A protein surface that mixes aromatic rings with charged groups poses a double problem: a partner must cover the rings without leaving the charges stranded, away from water. The site considered here, on a DUF1214 domain-containing protein from Burkholderiales, was of this kind.

Target sequence: MYETLRRQDQPRQLGGGWALPVAVRSHWGDDHLTRARVARNLIGALGIEEAMYPTAEVDADGRPLHGSQAYELRFPPGGLPRVGAFWSLTMYRRSDCLFVDNPLRRYSIGDRTPGLRPGPGGELVLRLQAQDPGPGHHWLPAPAGEPFYVVLRLYQPQEEHLQFRYAYPPLHRLG

The starting design was a helical minibinder of 75 residues: SSEFRELKAEIGKLSVQLEISFFQNARNLSPDEIKEVLNIFDDFKEKLADAETPEELYELVKEFIEKLIEFARRQ

A model of the two together, with the target as the first chain:
């Protein structure tokens, strides 16, 4: 089991445009951070499997996510991630993997974000876009005019996630 | 400079890959411990995005590694 997980050289597809990324070891060959090699060795010493990081680079139609568009990520009633600790959705600029400057200084949104709550029908809808969508929306700012990707960070994921039975909602392009 | 921006982007890519590997390989962390390590990564990524000089970058990386080592030693 452990060796099998450490030998995943390709992203595992989860459906809905989501995939589990390849483990970091394949990218340490050209290292500009001497201390990053130390941190990699520490990861091996700390153990495994307390989190999953499903990642989306495309929308529901397989088109690359781009900050010139607006998107919804819609969790149906009772369809929030199944976690023992907490979850968050994190926004990254695709070109450099950095946080995106925005008026809210918001780089993640999740079950620990103040005021995040399902709407009247029980759905939780997250809006991903560069422009402020206005009041009443749960906004995760995207980079204006640039490609992006998001990571759904799951801490203490439960069996539905671990057994790949959870239906990850796709990102739906608006307009 | 373009060399600085490229170095910063490479560190950005490495930090995301490190975070993924760390949390996908971690075990027996309490929710409070998960929050602590997540804050270490997120604080670094915020400061990294704002860094404007190589000196700032080196100090940020040093602080980040030291915090991770300190956390690991308490485990």
């Amino acid at each position: 089991m452990y060796e099998t997980l450490r030998r995943q050289d390709q992203p595992r597809q989860l459906g809905g445009g989501w995939a589990l990324p390849v483990a970091v070891r394949s990218h340490w060959g050209d290292d500009h951070l001497t201390r990053a090699r130390v941190a990699r060795n520490l990861i091996g010493a700390l153990g495994i499997e307390e989190a999953m990081y499903p990642t989306a680079e495309v929308d529901a139609d397989g088109r690359p996510l781009h900050g010139s568009q607006a998107y919804e990520l819609r969790f149906p009633p009772g369809g929030l991630p199944r976690v023992g600790a907490f979850w968050s959705l994190t926004m990254y600029r695709r070109s450099d993997c950095l946080f995106v400057d925005n008026p809210l200084r918001r780089y993640s949104i999740g079950d620990r974000t103040p005021g995040l709550r399902p709407g009247p029908g029980g759905e939780l809808v997250l809006r991903l876009q560069a422009q402020d969508p206005g009041p009443g929306h749960h906004w995760l700012p995207a980079p204006a005019g640039e490609p992006f990707y998001v990571v759904l960070r799951l801490y203490q994921p439960q069996e539905e996630h671990l057994q790949f039975r959870y239906a990850y909602p796709p990102l739906h392009r608006l307009g | 400079s373009s060399e600085f921006r490229e170095l910063k982007a490479e560190i950005g890519k490495l930090s995301v890959q490190l975070e993924i590997s760390f949390f996908q390989n971690a075990r027996n962390l309490s929710p409070d411990e998960i929050k602590e390590v997540l804050n270490i990564f997120d604080d670094f990524k915020e400061k990294l995005a704002d860094a404007e000089t190589p000196e700032e970058l080196y100090e940020l990386v040093k602080e980040f590694i030291e915090k991770l080592i300190e956390f690991a030693r308490r485990q």

All structures were computed, and every verdict on binding was a prediction drawn from a modelled interface, not a measurement. Each mutant was built on the best design so far, called the baseline, and compared with it. Mutation positions refer to the binder.

The binder with L to V at position 7 was predicted to be comparable to the baseline. Neither side chain, in the first helix, made steady contact with the target, and the starting design stayed in place.

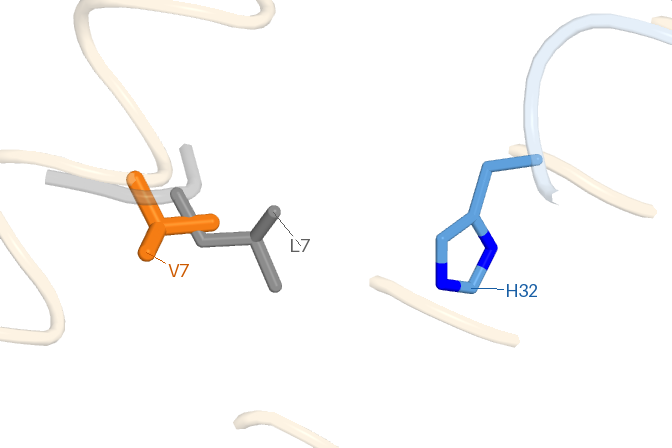
L to V at position 7 with target H32; in the close-ups, old side chains are gray, new ones orange and target residues blue. Dashes in these pictures mark polar contacts in a single prediction; a bond that most other predictions lack is treated as absent in the text.

F to M at position 23 was a predicted improvement. In the first helix, phenylalanine had rested against target A51 and Y155, whereas methionine lay against target Y53 and Y155. Its flexible chain may have fitted the two tyrosines better than a rigid ring could. This mutant became the baseline.

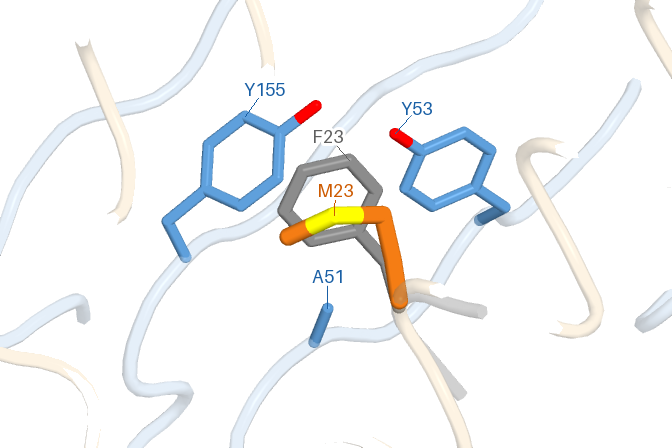
F to M at position 23, with target A51, Y53 and Y155.

In the mutant with L to I at position 18, N to Y at 25 and R to F at 27, predicted recognition was far poorer. Position 18 had no steady contact either way. Binder N25 and the loop residue R27 had grazed the target between I43 and E50; the tyrosine instead met target H27, and the phenylalanine only brushed target E50. Such light contacts did not explain so large a loss.

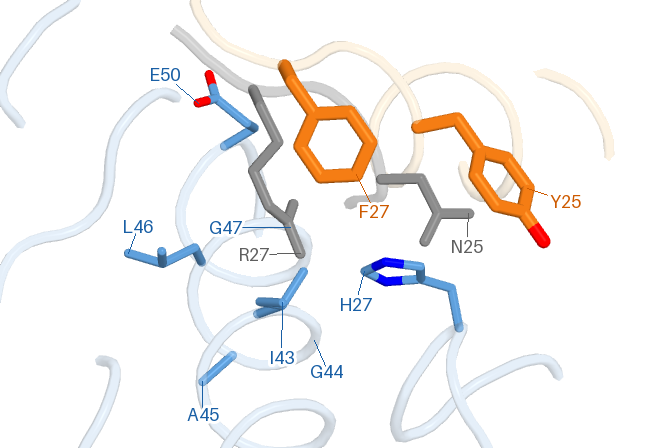
R to F at position 27 and N to Y at 25, with target H27, L46, G47 and E50.

Changing E to R at position 10 and K to Y at 35 seemed, in the model, to help. Position 10 stayed out of contact. In the second helix, K35 had sat near the like charge of target R112, while tyrosine packed against both R112 and target F86, plausibly replacing repulsion with a snug fit. Binder D32 gained a salt bridge to R112 and binder Q24 a hydrogen bond to the backbone of target A51, although some packing lapsed, including that of binder M23 on target Y53. Both mutations were carried forward.

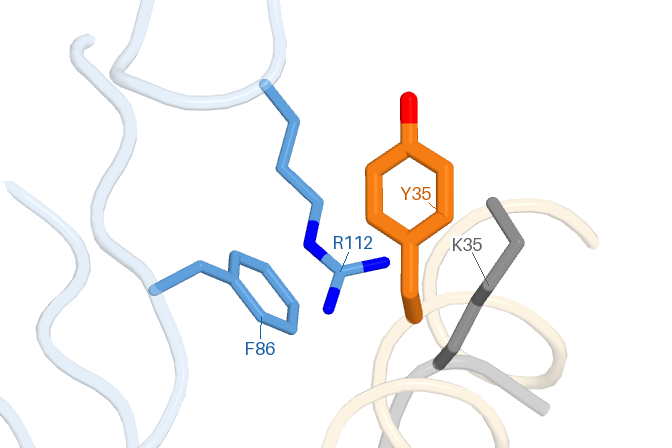
K to Y at position 35, with target F86 and R112.

With D to Q at position 32, L to V at 38 and E to N at 46, predicted binding suffered. Neutralizing the two acids of the second helix removed their salt bridges to target R112 and R105. The shorter valine still touched target F86 and Y155 but no longer R153. The binder also shifted, parting its Q24 from target A51, and no single mutation could be blamed.

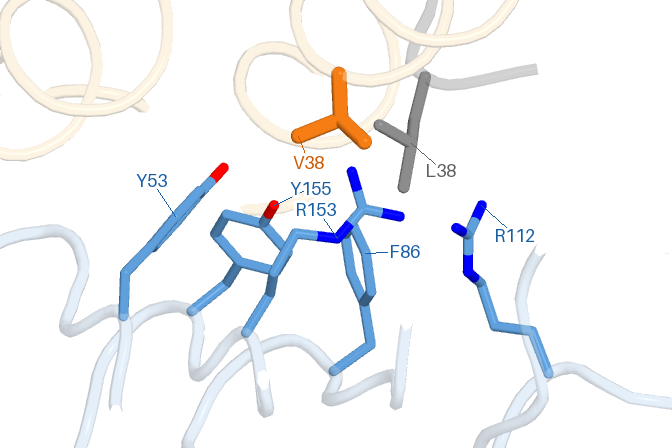
L to V at position 38, with target F86, R153 and Y155.

For the mutant with Q to P at position 17, D to W at 42 and E to V at 46, predicted binding deteriorated sharply. Tryptophan and valine both lay against target F99 and Y107, but the salt bridges from these positions to target R153 and R105 were gone. The binder moved and lost its bridge to target R112 too. Proline made no steady contact, though it may have strained the first helix.

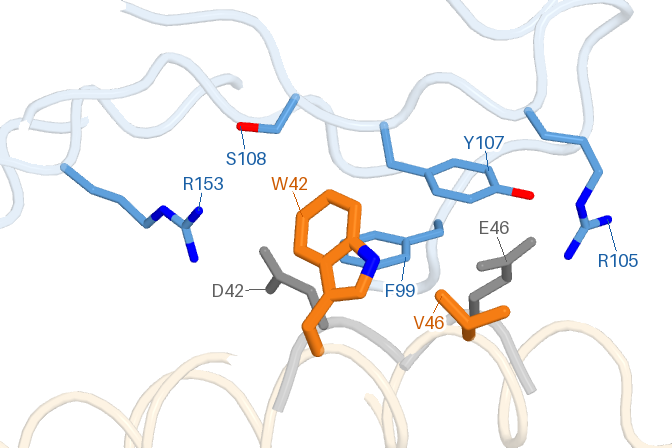
D to W at position 42 and E to V at 46, with target F99, R105, Y107 and R153.

The binder with E to K at position 19 and L to V at 48 was predicted to be far weaker than the baseline. Binder E19 had hydrogen-bonded to target Y53 and paired with target R153, while binder L48 had rested on target L98. The mutant could not be placed reliably, so its contacts were unknown. A lysine facing the arginine was a plausible cause, but the two mutations were not separated.

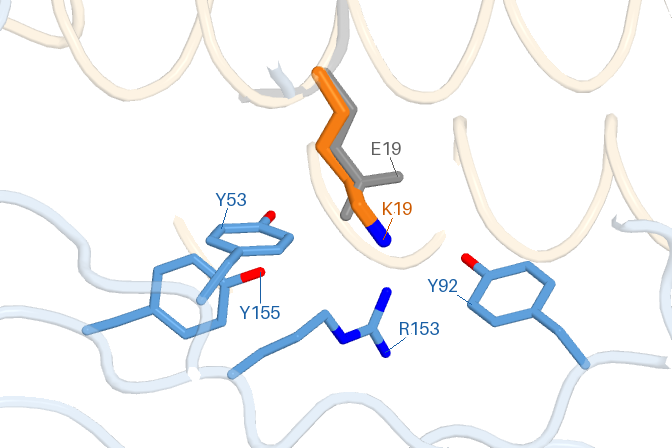
E to K at position 19, laid onto the baseline's pose, with target Y53, Y92, R153 and Y155.

Q to L at position 17 was, by prediction, a wash. The glutamine had hydrogen-bonded to target H27 in the starting design but had no steady partner in this baseline, and leucine found none either. The glutamine was kept.

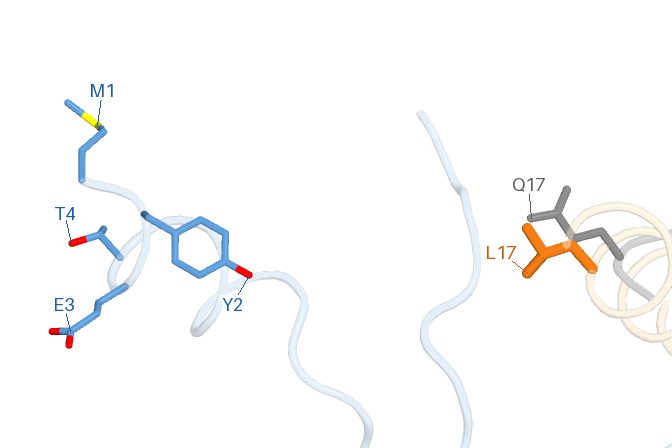
Q to L at position 17, with target M1, Y2, E3 and T4.

In the mutant with K to A at position 45 and A to D at 49, modelled recognition was much poorer. Alanine at 45 kept contact with target F99 but lost the lysine's hydrogen bond to target Y92. Aspartate at 49 left F99 for target L98 and a salt bridge to target R93, and the binder shifted, lifting its K8 off L98. Neither the new bridge nor the removal of a positive charge near target R153 appeared to compensate.

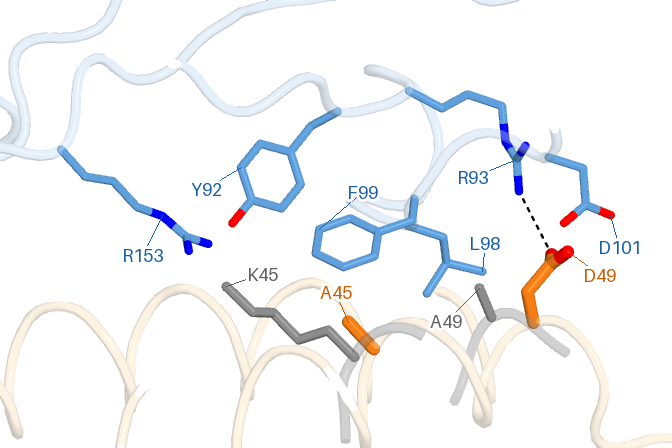
A to D at position 49 and K to A at 45, with target Y92, R93, L98 and F99.

Changing K to M at position 13 and I to R at 20 seemed to do nothing for predicted binding. Methionine lay against target C97 as lysine had. Arginine kept the contact with target Y53, reached target P21 and hydrogen-bonded to the backbone of target V22. The cost of ordering a long, charged chain may have offset these additions, and neither mutation was retained.

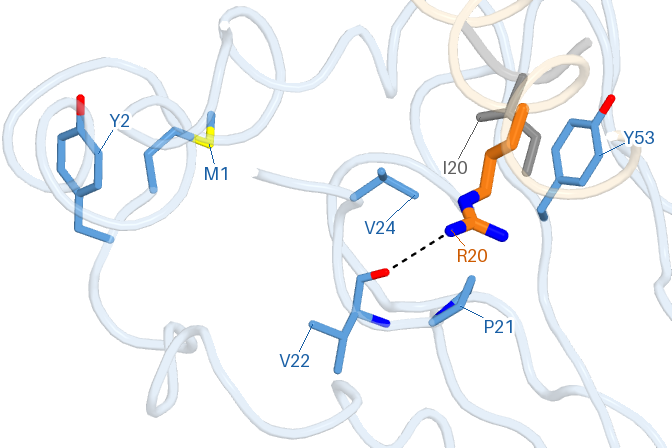
I to R at position 20, with target P21, V22 and Y53.

With I to H at position 20 and Q to D at 24, predicted binding suffered badly. Histidine still touched target Y53. Binder Q24, however, had nestled against target G47 and A51 and bonded to the latter's backbone; aspartate lost these contacts and brought a negative charge near target E49. That made position 24 the likelier culprit, though it was not tested alone.

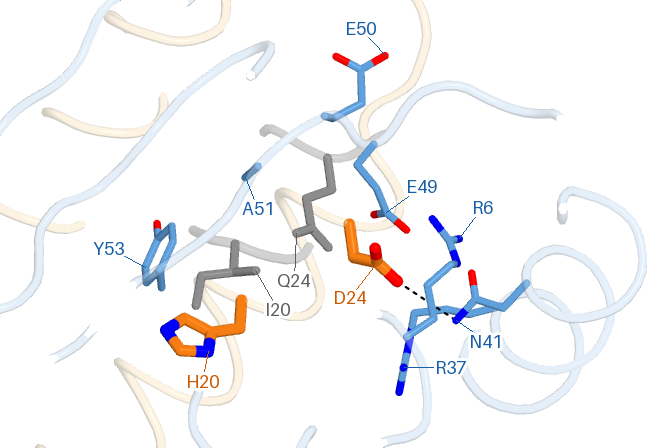
Q to D at position 24 and I to H at 20, with target E49, A51 and Y53.

For the mutant with Y to V at position 35 and L to W at 38, computed binding deteriorated greatly. Both positions kept their target partners, F86 and R112 for the first and F86, R153 and Y155 for the second. Yet the binder moved, pulling its Q24 from target A51 and its P31 from target A85. The bulky indole may have acted as a wedge, and valine offered less surface than tyrosine.

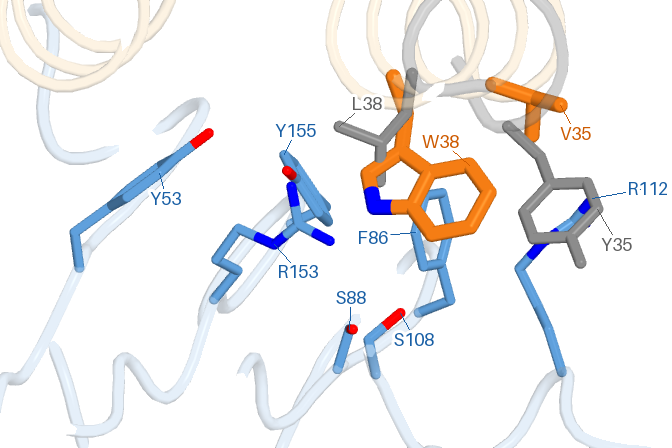
L to W at position 38 and Y to V at 35, with target F86, R112, R153 and Y155.

The binder with V to I at position 16, I to K at 34 and D to Y at 50 was predicted to be stronger than the baseline. Isoleucine kept valine's contact with target Y92. Lysine gave up target Y155 but still lay along target F86 and Q156, adding a salt bridge to target E50, as suits a hydrocarbon chain with a charged tip. Where aspartate had only grazed target R105, tyrosine hydrogen-bonded to target D101 and Y107. All three mutations entered the baseline, their separate shares unknown.

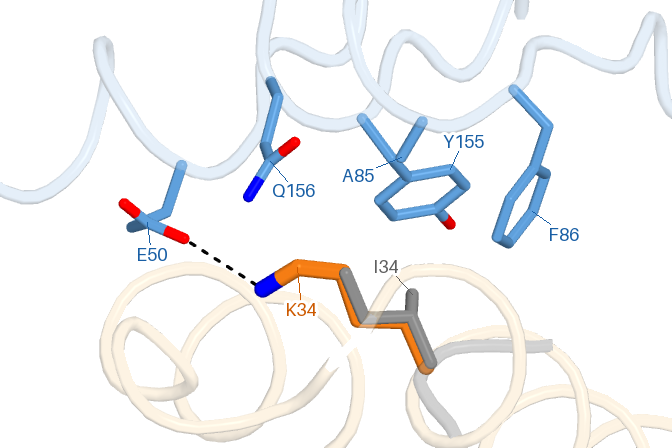
I to K at position 34, with target E50, F86, Y155 and Q156.

L to M at position 14 was a probable wash in the model. Neither residue engaged the target steadily from this spot in the first helix, and leucine remained.

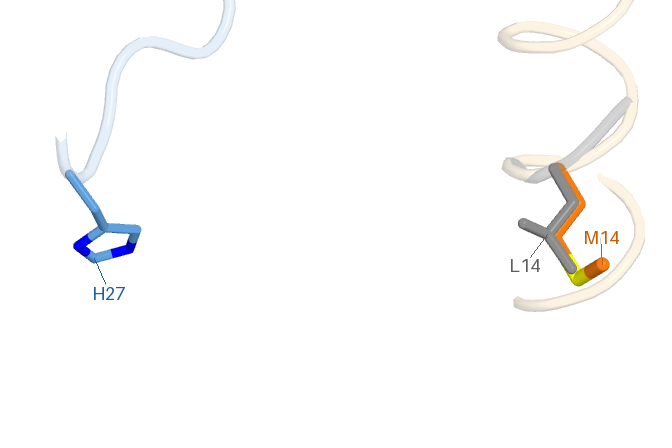
L to M at position 14, with target H27.

In the mutant with L to M at position 38, predicted recognition was intact. Methionine held target F86 and R153 but not Y155, while binder E19 moved its hydrogen bond from target Y53 to Y155. A flexible chain of about leucine's size was apparently tolerated, but the baseline stood.

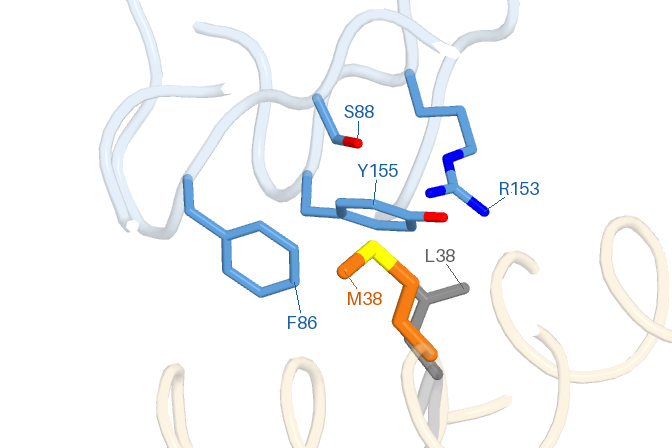
L to M at position 38, with target F86, S88, R153 and Y155.

Changing I to L at position 11, Q to A at 17 and L to M at 38 seemed to leave predicted binding alone. Positions 11 and 17 had no steady partners before or after. Methionine this time kept all of leucine's contacts, and binder E19 again switched to target Y155. These mutations were not adopted.

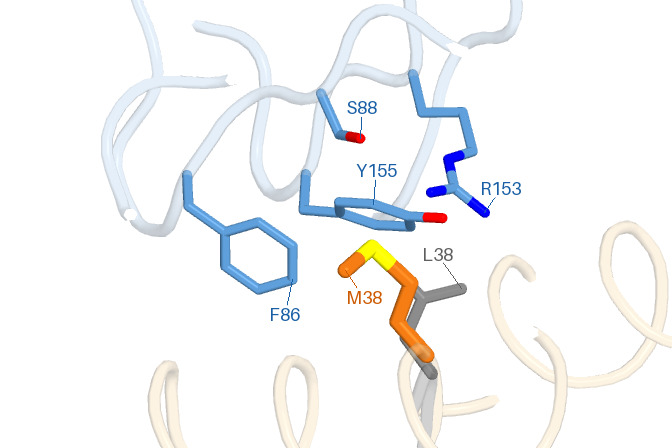
L to M at position 38 in the combined mutant, with target F86, S88, R153 and Y155.

With A to S at position 9, L to M at 14 and Q to A at 17, predicted binding was essentially unaffected. Serine stayed against target D96 and added a hydrogen bond to its backbone, perhaps worth no more than the bonds to water it replaced. The other two positions remained out of contact, and the baseline was kept.

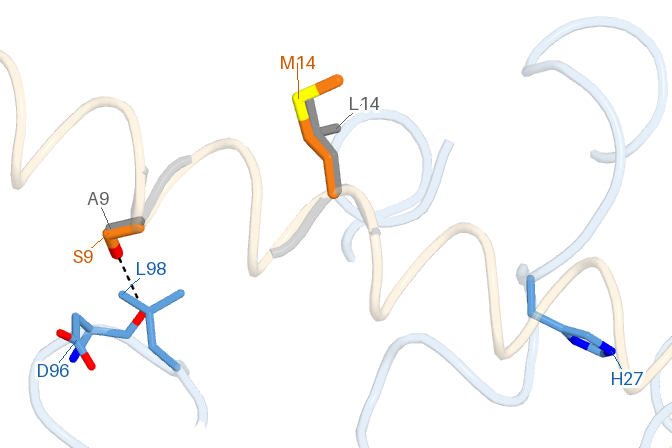
A to S at position 9 and L to M at 14, with target H27, D96 and L98.

The best design therefore carried the new residues R10, I16, M23, K34, Y35 and Y50. Its interface was modelled with confidence, and it was predicted to bind far better than the start.

Final sequence: SSEFRELKARIGKLSIQLEISFMQNARNLSPDEKYEVLNIFDDFKEKLAYAETPEELYELVKEFIEKLIEFARRQ

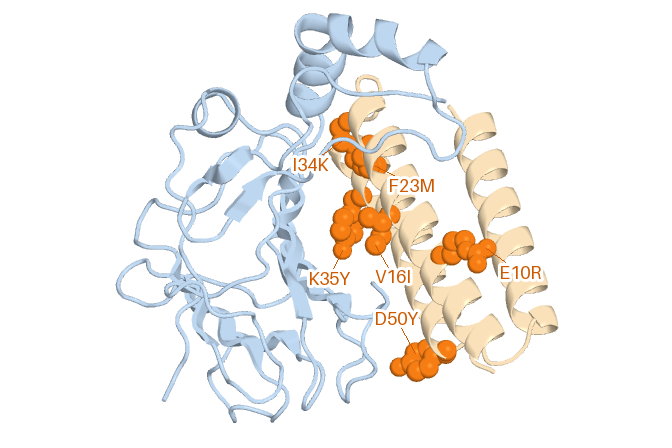
The final complex, with the target pale blue, the binder pale orange and side chains that differ from the start as orange spheres.

The predictions favored a binder that answered the target's charges while covering its rings. Acids at binder positions 19 and 42 paired with target R153, those at 32 and 46 with target R112 and R105, and lysine at 34 with target E50. Moderate nonpolar side chains suited positions 16, 23 and 38, against target Y92, Y155 and F86, with methionine at 23 the only gain traced to a single mutation. Tyrosines at 35 and 50, glutamine at 24 and lysine at 45 supplied further packing or hydrogen bonds, whereas positions 7, 11 and 14 tolerated conservative changes, and 17 accepted leucine or alanine.

The changes to avoid were all inferred from combined mutations: removing or reversing the paired acids, placing acids at 24 or 49, trimming 35 or 45, crowding 38 with a large ring, and putting aromatics at 25 and 27 or proline in the first helix. An added hydrogen bond or salt bridge did not by itself ensure better predicted binding.